The target is a putative thioredoxin domain from Oxymonadida.

Target sequence: MADIGQVLLQAAEVIESEVDKRLEELNEVDDFEALRAQRLAQLKKKQENRMKWLHEGHGKINEVVEEKDFFNETRGVERCIVHFHRPQSKYSDLLGQHLQKLAELHIETKFVRINAEKSPFLCTRLGVTIIPTLSLIEKGKVAGKIEGLEAFGGEKLTTHSVEKVFATFKMVDDIQTEGPGEDELD

Starting minibinder sequence: GKELSEEEIREDVEELAEFFEDEDDDDKKIEYFVFFFDLIFDIDEDELEELRRRFRRFLKRRKR

This is the structural model for those sequences.
């Protein structure tokens, strides 16, 4: 019996080749219009993704009040950063301020925070013993865990230093903040 | 990581079941349980399917 998948792939390649020939015959004016159409489709897709993410709670810090709500906030999310914090913790508050800015800059990533004092089940099973702790979740699996502030530069952390760590874990798409040296080049 | 014993897994499932007692849809509960265990242990697809079967059985017994 013939491999239907292979036949379809071969047919798609023939069709694609015929399209390419016709585009070449239309010359450079049509090349500009094709490029414009491609960019418009890309912008439309970006807007559709943006709307979807905003509807799902991206763009802000999503607070989990009860432990069971953790499952609703994180299940099905492609990239999620979970901040285990403690009220009246100076280090949790410091990190949280930078996370607020990054949540607004990186709507492709969902930011969640949960009070560790009210989440003993999650803390025990996720191995959260140091506050603050960030759990980096990609497609429903732990991609990383960052304890304390040392990875960000300690108390001298900046939004940029936190962003760089997230970019290293591929939890955000692109660096959007400037480092101290970049400001001096202006 | 360290594998949990069957008793530890049962205790976790019982606690998860209490979290979701207000949820009447057993399939939704099972997906929460599977999500949690996959998150913790990075379980492969064959093991996930077996876990779904065991969780469904657990939920049926609990309703007695």
């Amino acid at each position: 019996m013939a491999d239907i998948g292979q036949v379809l792939l071969q047919a798609a390649e023939v069709i694609e080749s015929e399209v390419d020939k016709r585009l070449e015959e239309l010359n450079e004016v049509d090349d500009f219009e094709a490029l414009r159409a491609q960019r418009l489709a890309q912008l439309k897709k970006k807007q559709e993704n943006r709307m979807k993410w905003l509807h799902e709670g991206h763009g802000k810090i999503n607070e989990v009040v009860e432990e069971k709500d953790f499952f609703n906030e994180t299940r099905g999310v492609e990239r999620c950063i979970v901040h285990f914090h403690r009220p009246q913790s100076k280090y949790s508050d410091l990190l949280g301020q930078h996370l607020q800015k990054l949540a607004e800059l990186h709507i492709e990533t969902k930011f969640v925070r949960i009070n560790a004092e009210k989440s003993p089940f999650l803390c025990t099973r996720l191995g959260v013993t140091i506050i603050p702790t960030l759990s980096l979740i990609e497609k429903g699996k732990v991609a990383g865990k960052i304890e304390g502030l040392e990875a960000f530069g300690g108390e001298k952390l900046t939004t940029h230093s936190v962003e760089k760590v997230f970019a290293t874990f591929k939890m955000v798409d692109d660096i959007q903040t400037e480092g101290p040296g970049e400001d001096e080049l202006d | 990581g360290k594998e949990l014993s069957e008793e530890e897994i049962r205790e976790d499932v019982e606690e998860l079941a209490e979290f979701f007692e207000d949820e009447d849809d057993d399939d939704k509960k099972i997906e929460y349980f599977v999500f949690f265990f996959d998150l913790i242990f990075d379980i492969d697809e064959d093991e996930l399917e077996e876990l779904r079967r065991r969780f469904r059985r657990f939920l049926k017994r609990r309703k007695r």

All structures and effects on binding described here are computational predictions, not measurements.

Trial 1 makes E31D and D38Q in the binder's second helix. Glu31 grazes the target's Arg75, and Asp38 forms a salt bridge with the target's Lys141. Predicted binding is essentially unchanged, so the starting design remains the parent, the best design so far and the base for further mutations. Asp31 still grazes Arg75, while neutral Gln38 only brushes Gly140 and Lys141. The lost salt bridge appears dispensable.

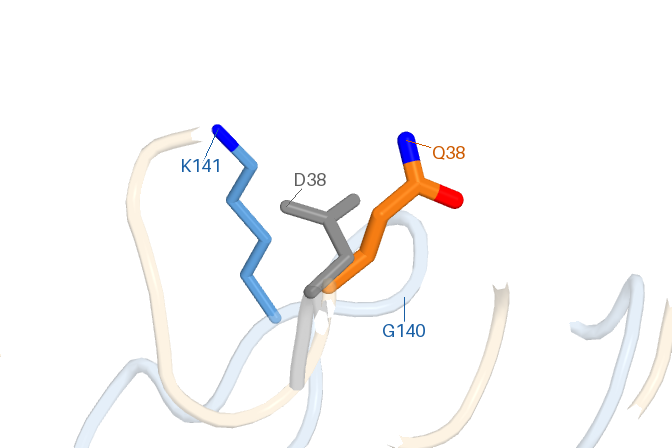
D38Q beside the target's Gly140 and Lys141, with the old side chain gray, the new one orange and target residues blue. In every panel, a dashed line is a polar contact in that particular model; the text counts only contacts that most of the models share.

Trial 2 combines E15F in the first helix with F36Q in the second. Glu15 touches the target's Phe121 and pairs with Arg125, while Phe36 lies against both and against Phe71. The mutations are predicted to diminish binding sharply and are dropped. No reliable binding arrangement emerges. Putting a polar amide between aromatic rings is a plausible cause, but so is losing the salt bridge.

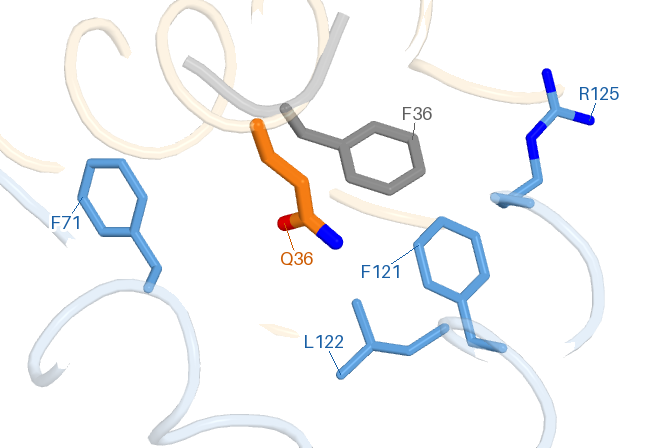
F36Q with the target's Phe71, Phe121, Leu122 and Arg125.

Trial 3 makes L39Y and D42S. Leu39, in the second helix, nestles among the target's Phe70, Leu126, Ile137, Lys141 and Val142. Asp42, in the following loop, pairs with Lys141. Computed binding goes down steeply, and the parent stays. The variant cannot be placed on the target with any certainty. Tyrosine may be too bulky for this largely hydrophobic pocket, and serine gives up a charge pair.

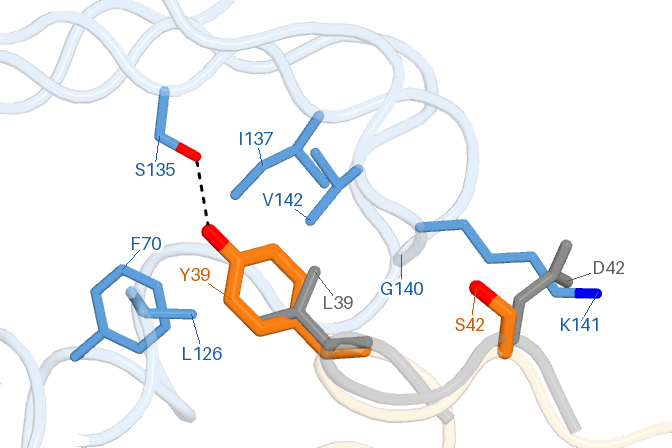
L39Y and D42S near the target's Phe70, Leu126, Ile137, Lys141 and Val142.

Trial 4 introduces K28L and F36Y in the second helix. Lys28 has no lasting contact with the target, and Phe36 rests against the target's Phe71, Phe121 and Arg125. The pair is predicted to stabilize the complex, and this design becomes the parent. Tyr36 keeps the ring's contacts and adds a hydrogen bond to Arg125. Leu28 just reaches Arg75, while the binder's Glu31 settles against Arg75 and its Asp38 and Asp42 against Lys141. The hydrogen bond may help, as may removing a positive charge near Arg75.

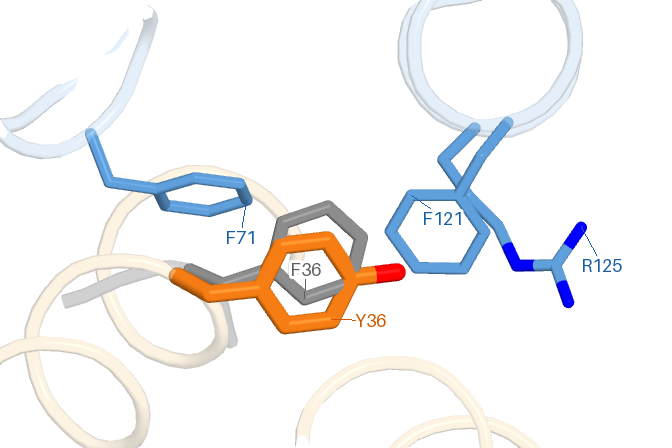
F36Y with the target's Phe71, Phe121 and Arg125.

Trial 5 makes F35Y and Y36I. Phe35, also in the second helix, touches the target's Phe71, Thr74, Arg75 and Gly140, while Tyr36 meets Phe71, Phe121 and Arg125. Predicted binding is much weaker, and neither mutation is kept. The modelled placement becomes unreliable. Short, branched isoleucine probably cannot cover the surface that a ring covers, although the added hydroxyl at position 35 could also be costly.

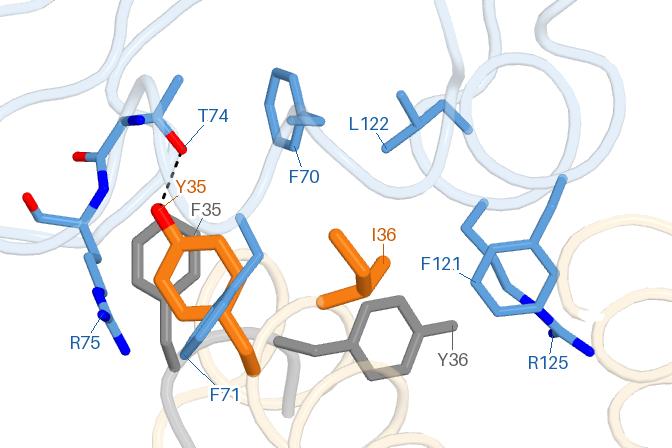
F35Y and Y36I among the target's Phe71, Thr74, Arg75, Phe121 and Arg125.

Trial 6 pairs F19I with D38Y. Phe19, in the first helix, contacts the target's Glu67, Lys68, Phe71 and Phe121, and Asp38 leans on Lys141 and forms a salt bridge with it. The mutations are predicted to boost binding, and both pass into the new parent. Ile19 retains only Lys68 and Phe121. Tyr38 lies against Gly140 and Lys141, and backbone hydrogen bonds link Lys141 to the binder's Tyr38 and Phe41. A few contacts fade elsewhere, including that of the binder's Leu39 with Leu126. A ring along the lysine's hydrocarbon stem may be worth more than an exposed charge pair, though Ile19 could also contribute.

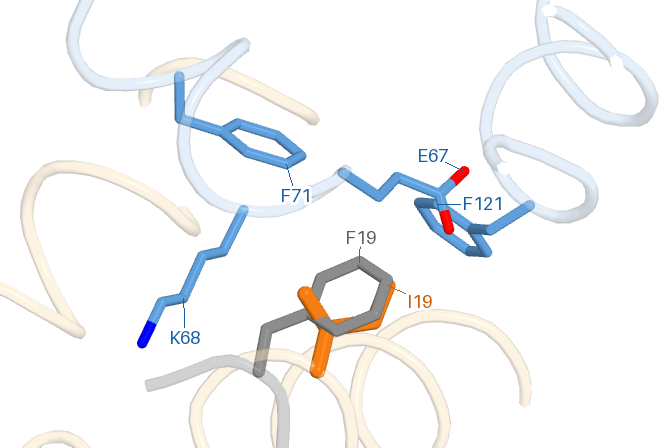
F19I with the target's Glu67, Lys68, Phe71 and Phe121.

Trial 7 tests Y32D and F35Y. In the second helix, Tyr32 covers the target's Phe71, Asn72 and Arg75 and hydrogen-bonds to Asn72, while Phe35 touches Phe71, Thr74 and Arg75. Computed binding drops heavily, so the parent stands. Asp32 still touches Phe71 and gains a salt bridge with Arg75. Tyr35 adds contact with Gly140 and hydrogen bonds to Thr74. Polar groups must shed water to make such bonds, which may leave too little gain to offset the lost ring at position 32.

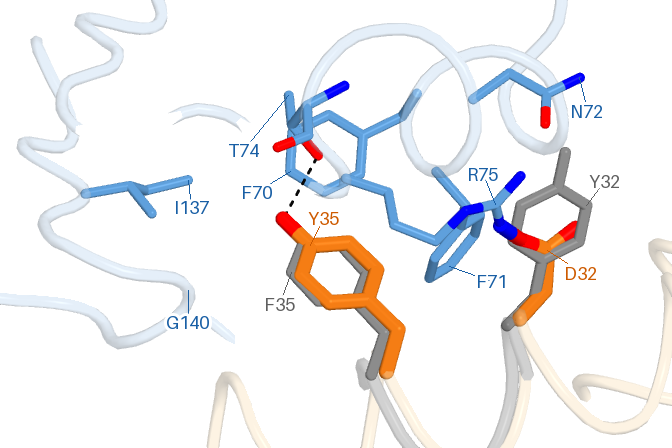
Y32D and F35Y with the target's Phe71, Asn72, Thr74, Arg75 and Gly140.

Trial 8 makes F35D and L39E. Phe35 sits against the target's Phe71, Thr74 and Arg75. Leu39 occupies the pocket of Phe70, Ile137, Lys141 and Val142, sharing a backbone hydrogen bond with Val142. The pair is predicted to destabilize the complex severely and is discarded. The binder moves to a different position, where Asp35 has no stable partner and Glu39 pairs with the target's Arg39. The cost of burying carboxylates probably drives it from the original site.

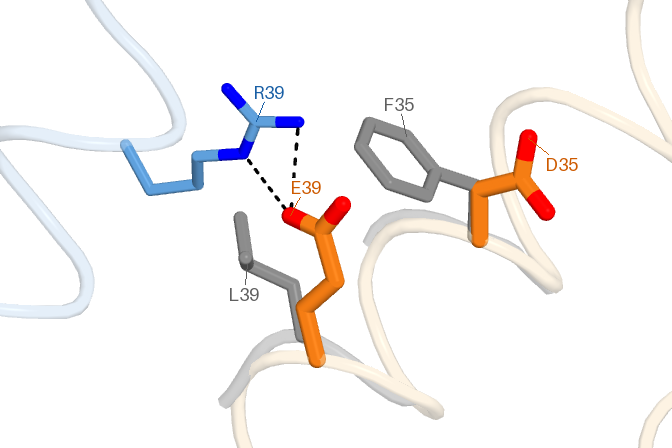
L39E and F35D with the target's Arg39, the old binder overlaid on the new pose.

Trial 9 introduces Y32M and Y36W. Tyr32 contacts the target's Phe71, Asn72 and Arg75. Tyr36 touches Phe71, Phe121 and Arg125, though this parent no longer shows its hydrogen bond. Predicted binding holds about level, and the parent is retained. Met32 keeps Phe71 and Arg75 but loses Asn72, while Trp36 extends to Phe70 and Leu122. Both sites seem to accept another large, mostly nonpolar side chain, unless a gain at one masks a loss at the other.

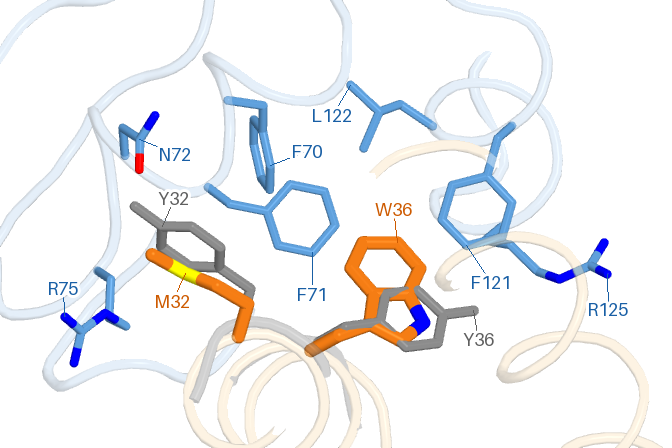
Y32M and Y36W with the target's Phe70, Phe71, Asn72, Arg75, Phe121, Leu122 and Arg125.

Trial 10 makes L39V and F41H. Leu39 fills the pocket around the target's Phe70, Ile137 and Val142, and Phe41, at the end of the second helix, has a backbone hydrogen bond to Lys141. Predicted binding is far weaker, and both are set aside. No dependable model of the complex results. Valine may underfill the pocket and is less suited to helices, while histidine could disturb the binder's own fold.

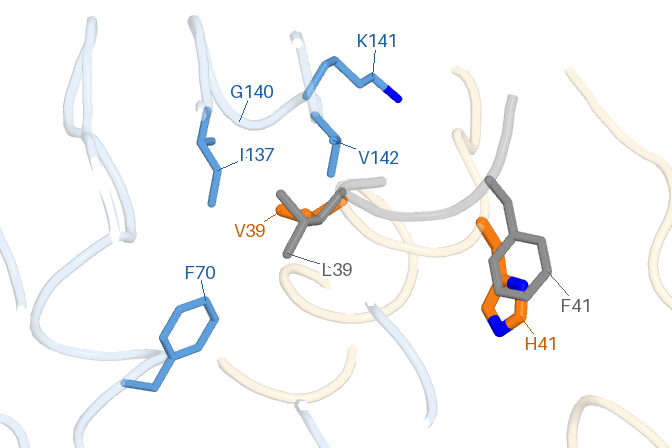
L39V and F41H near the target's Phe70, Ile137, Lys141 and Val142.

Trial 11 changes the first helix with E15R and F20M. Glu15 touches the target's Phe121, and Phe20 lies against Lys68 and Phe71. The mutations are predicted to diminish binding greatly and are not kept. Arg15 still touches Phe121, but Met20 holds only Phe71, and the binder's Asp22 comes close to the target's like-charged Glu66. That repulsion, the lost ring and a new positive charge near the target's Arg125 may all contribute.

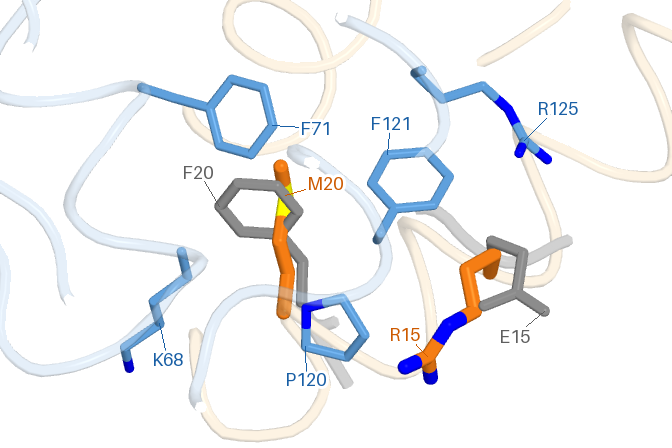
E15R and F20M with the target's Lys68, Phe71, Phe121 and Arg125.

Trial 12 makes I19M and F55I. Ile19 touches the target's Lys68 and Phe121, while Phe55, in the third helix, makes no consistent target contact. Computed binding goes up, and this design takes over as the parent. Met19 adds contact with Glu67, perhaps because its flexible side chain reaches farther. Ile55 stays off the interface, so any effect from it is probably indirect. The binder's Glu31 and Ile40 now touch Arg75 and Arg125, respectively, and its Asp42 pairs with Lys141, while Tyr38 and Phe41 lose their backbone bonds to that lysine.

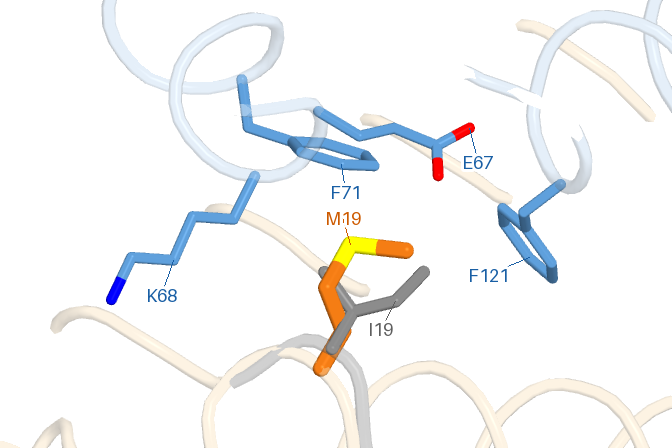
I19M with the target's Glu67, Lys68, Phe71 and Phe121.

Trial 13 combines F35W with I43Y. Phe35 rests on the target's Phe71, Thr74 and Arg75, and Ile43, in the loop, makes a backbone hydrogen bond to Lys141. The pair is predicted to destabilize the complex, leaving the parent in place. Trp35 keeps the old contacts, reaches Gly140 and hydrogen-bonds to Thr74, whereas Tyr43 only skims Lys141. The lost backbone bond or an awkward fit of the larger ring could be responsible.

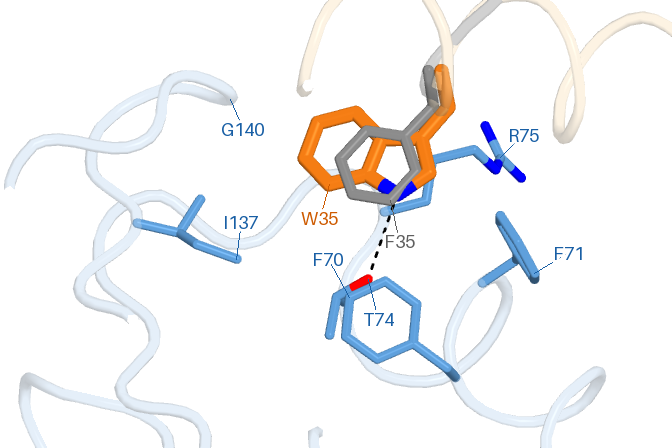
F35W with the target's Phe71, Thr74, Arg75 and Gly140.

Trial 14 makes Y32N and D46E. Tyr32 spans the target's Phe71, Asn72 and Arg75, while Asp46, in the third helix, has no regular target partner. Predicted binding is weaker, and the mutations are dropped. Asn32 touches Phe71 and hydrogen-bonds to Asn72 and Arg75, and Glu46 remains out of contact. Together with the aspartate and methionine variants, this suggests that nonpolar bulk matters more than polar bonds at position 32.

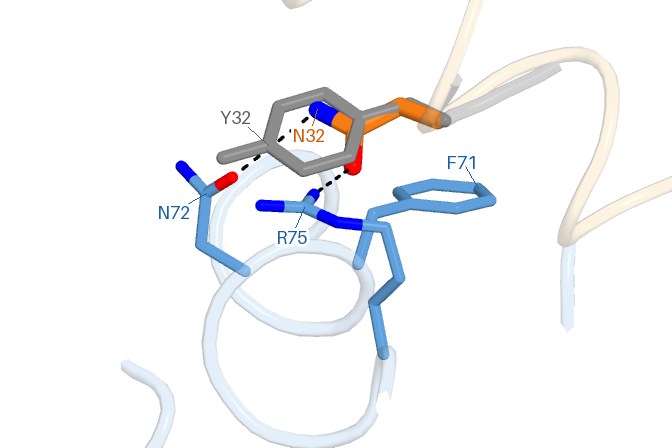
Y32N with the target's Phe71, Asn72 and Arg75.

Trial 15 pairs E15A with F35W. Glu15 touches the target's Phe121 and, in this parent, forms a salt bridge with Arg125. Phe35 contacts Phe71, Thr74 and Arg75. Computed binding goes down, and the parent is unchanged. Ala15 keeps Phe121 but cannot make the salt bridge. Trp35 again adds Gly140 and a hydrogen bond to Thr74, while the binder's Glu31 loses Arg75. Both designs with Trp35 fall behind, which casts suspicion on it, but each carries another mutation that removes a bond.

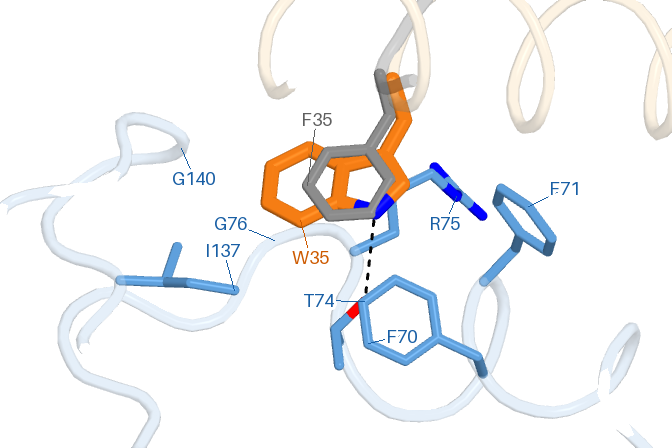
F35W beside the target's Phe70, Phe71, Thr74, Arg75 and Gly140.

The best design overall comes from trial 12. It differs from the start by F19M, K28L, F36Y, D38Y and F55I, and its predicted binding is much stronger, with a confidently modelled interface.

Final sequence: GKELSEEEIREDVEELAEMFEDEDDDDLKIEYFVFYFYLIFDIDEDELEELRRRIRRFLKRRKR

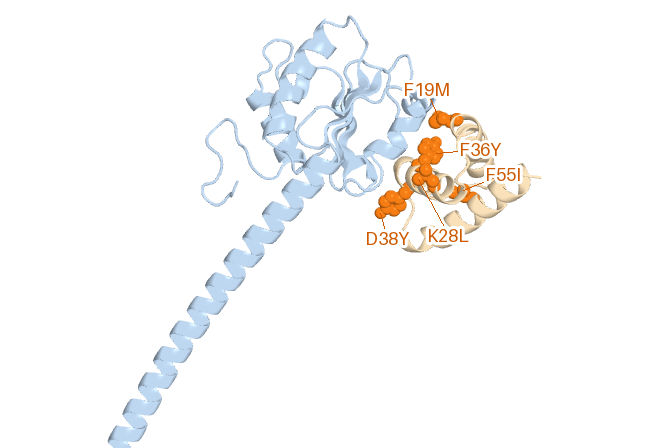
The final complex, with the target pale blue, the binder pale orange and side chains that differ from the start as orange spheres.

The predictions favor a binder that covers the target's Phe71 and Phe121 with large nonpolar side chains and fills the pocket beside Phe70, Ile137 and Val142. Because mutations come in pairs, each preference is an inference. The binder's second helix supplies most of the interface, with tyrosine or perhaps methionine at 32, phenylalanine at 35, an aromatic ring at 36 and leucine at 39. Its first helix adds Leu16, Met19 and Phe20. Around the edge, the predictions favor the binder's acidic Asp12 and Glu15 facing the target's Arg125, and its Tyr38 and Asp42 beside the target's Lys141.

They disfavor small polar residues at binder positions 32, 35 and 36, isoleucine at 36, a larger ring at 35, a change of size or charge at 39, and loss of the acid at 15. On this surface, extra hydrogen bonds and salt bridges do not appear to make up for lost hydrophobic contact.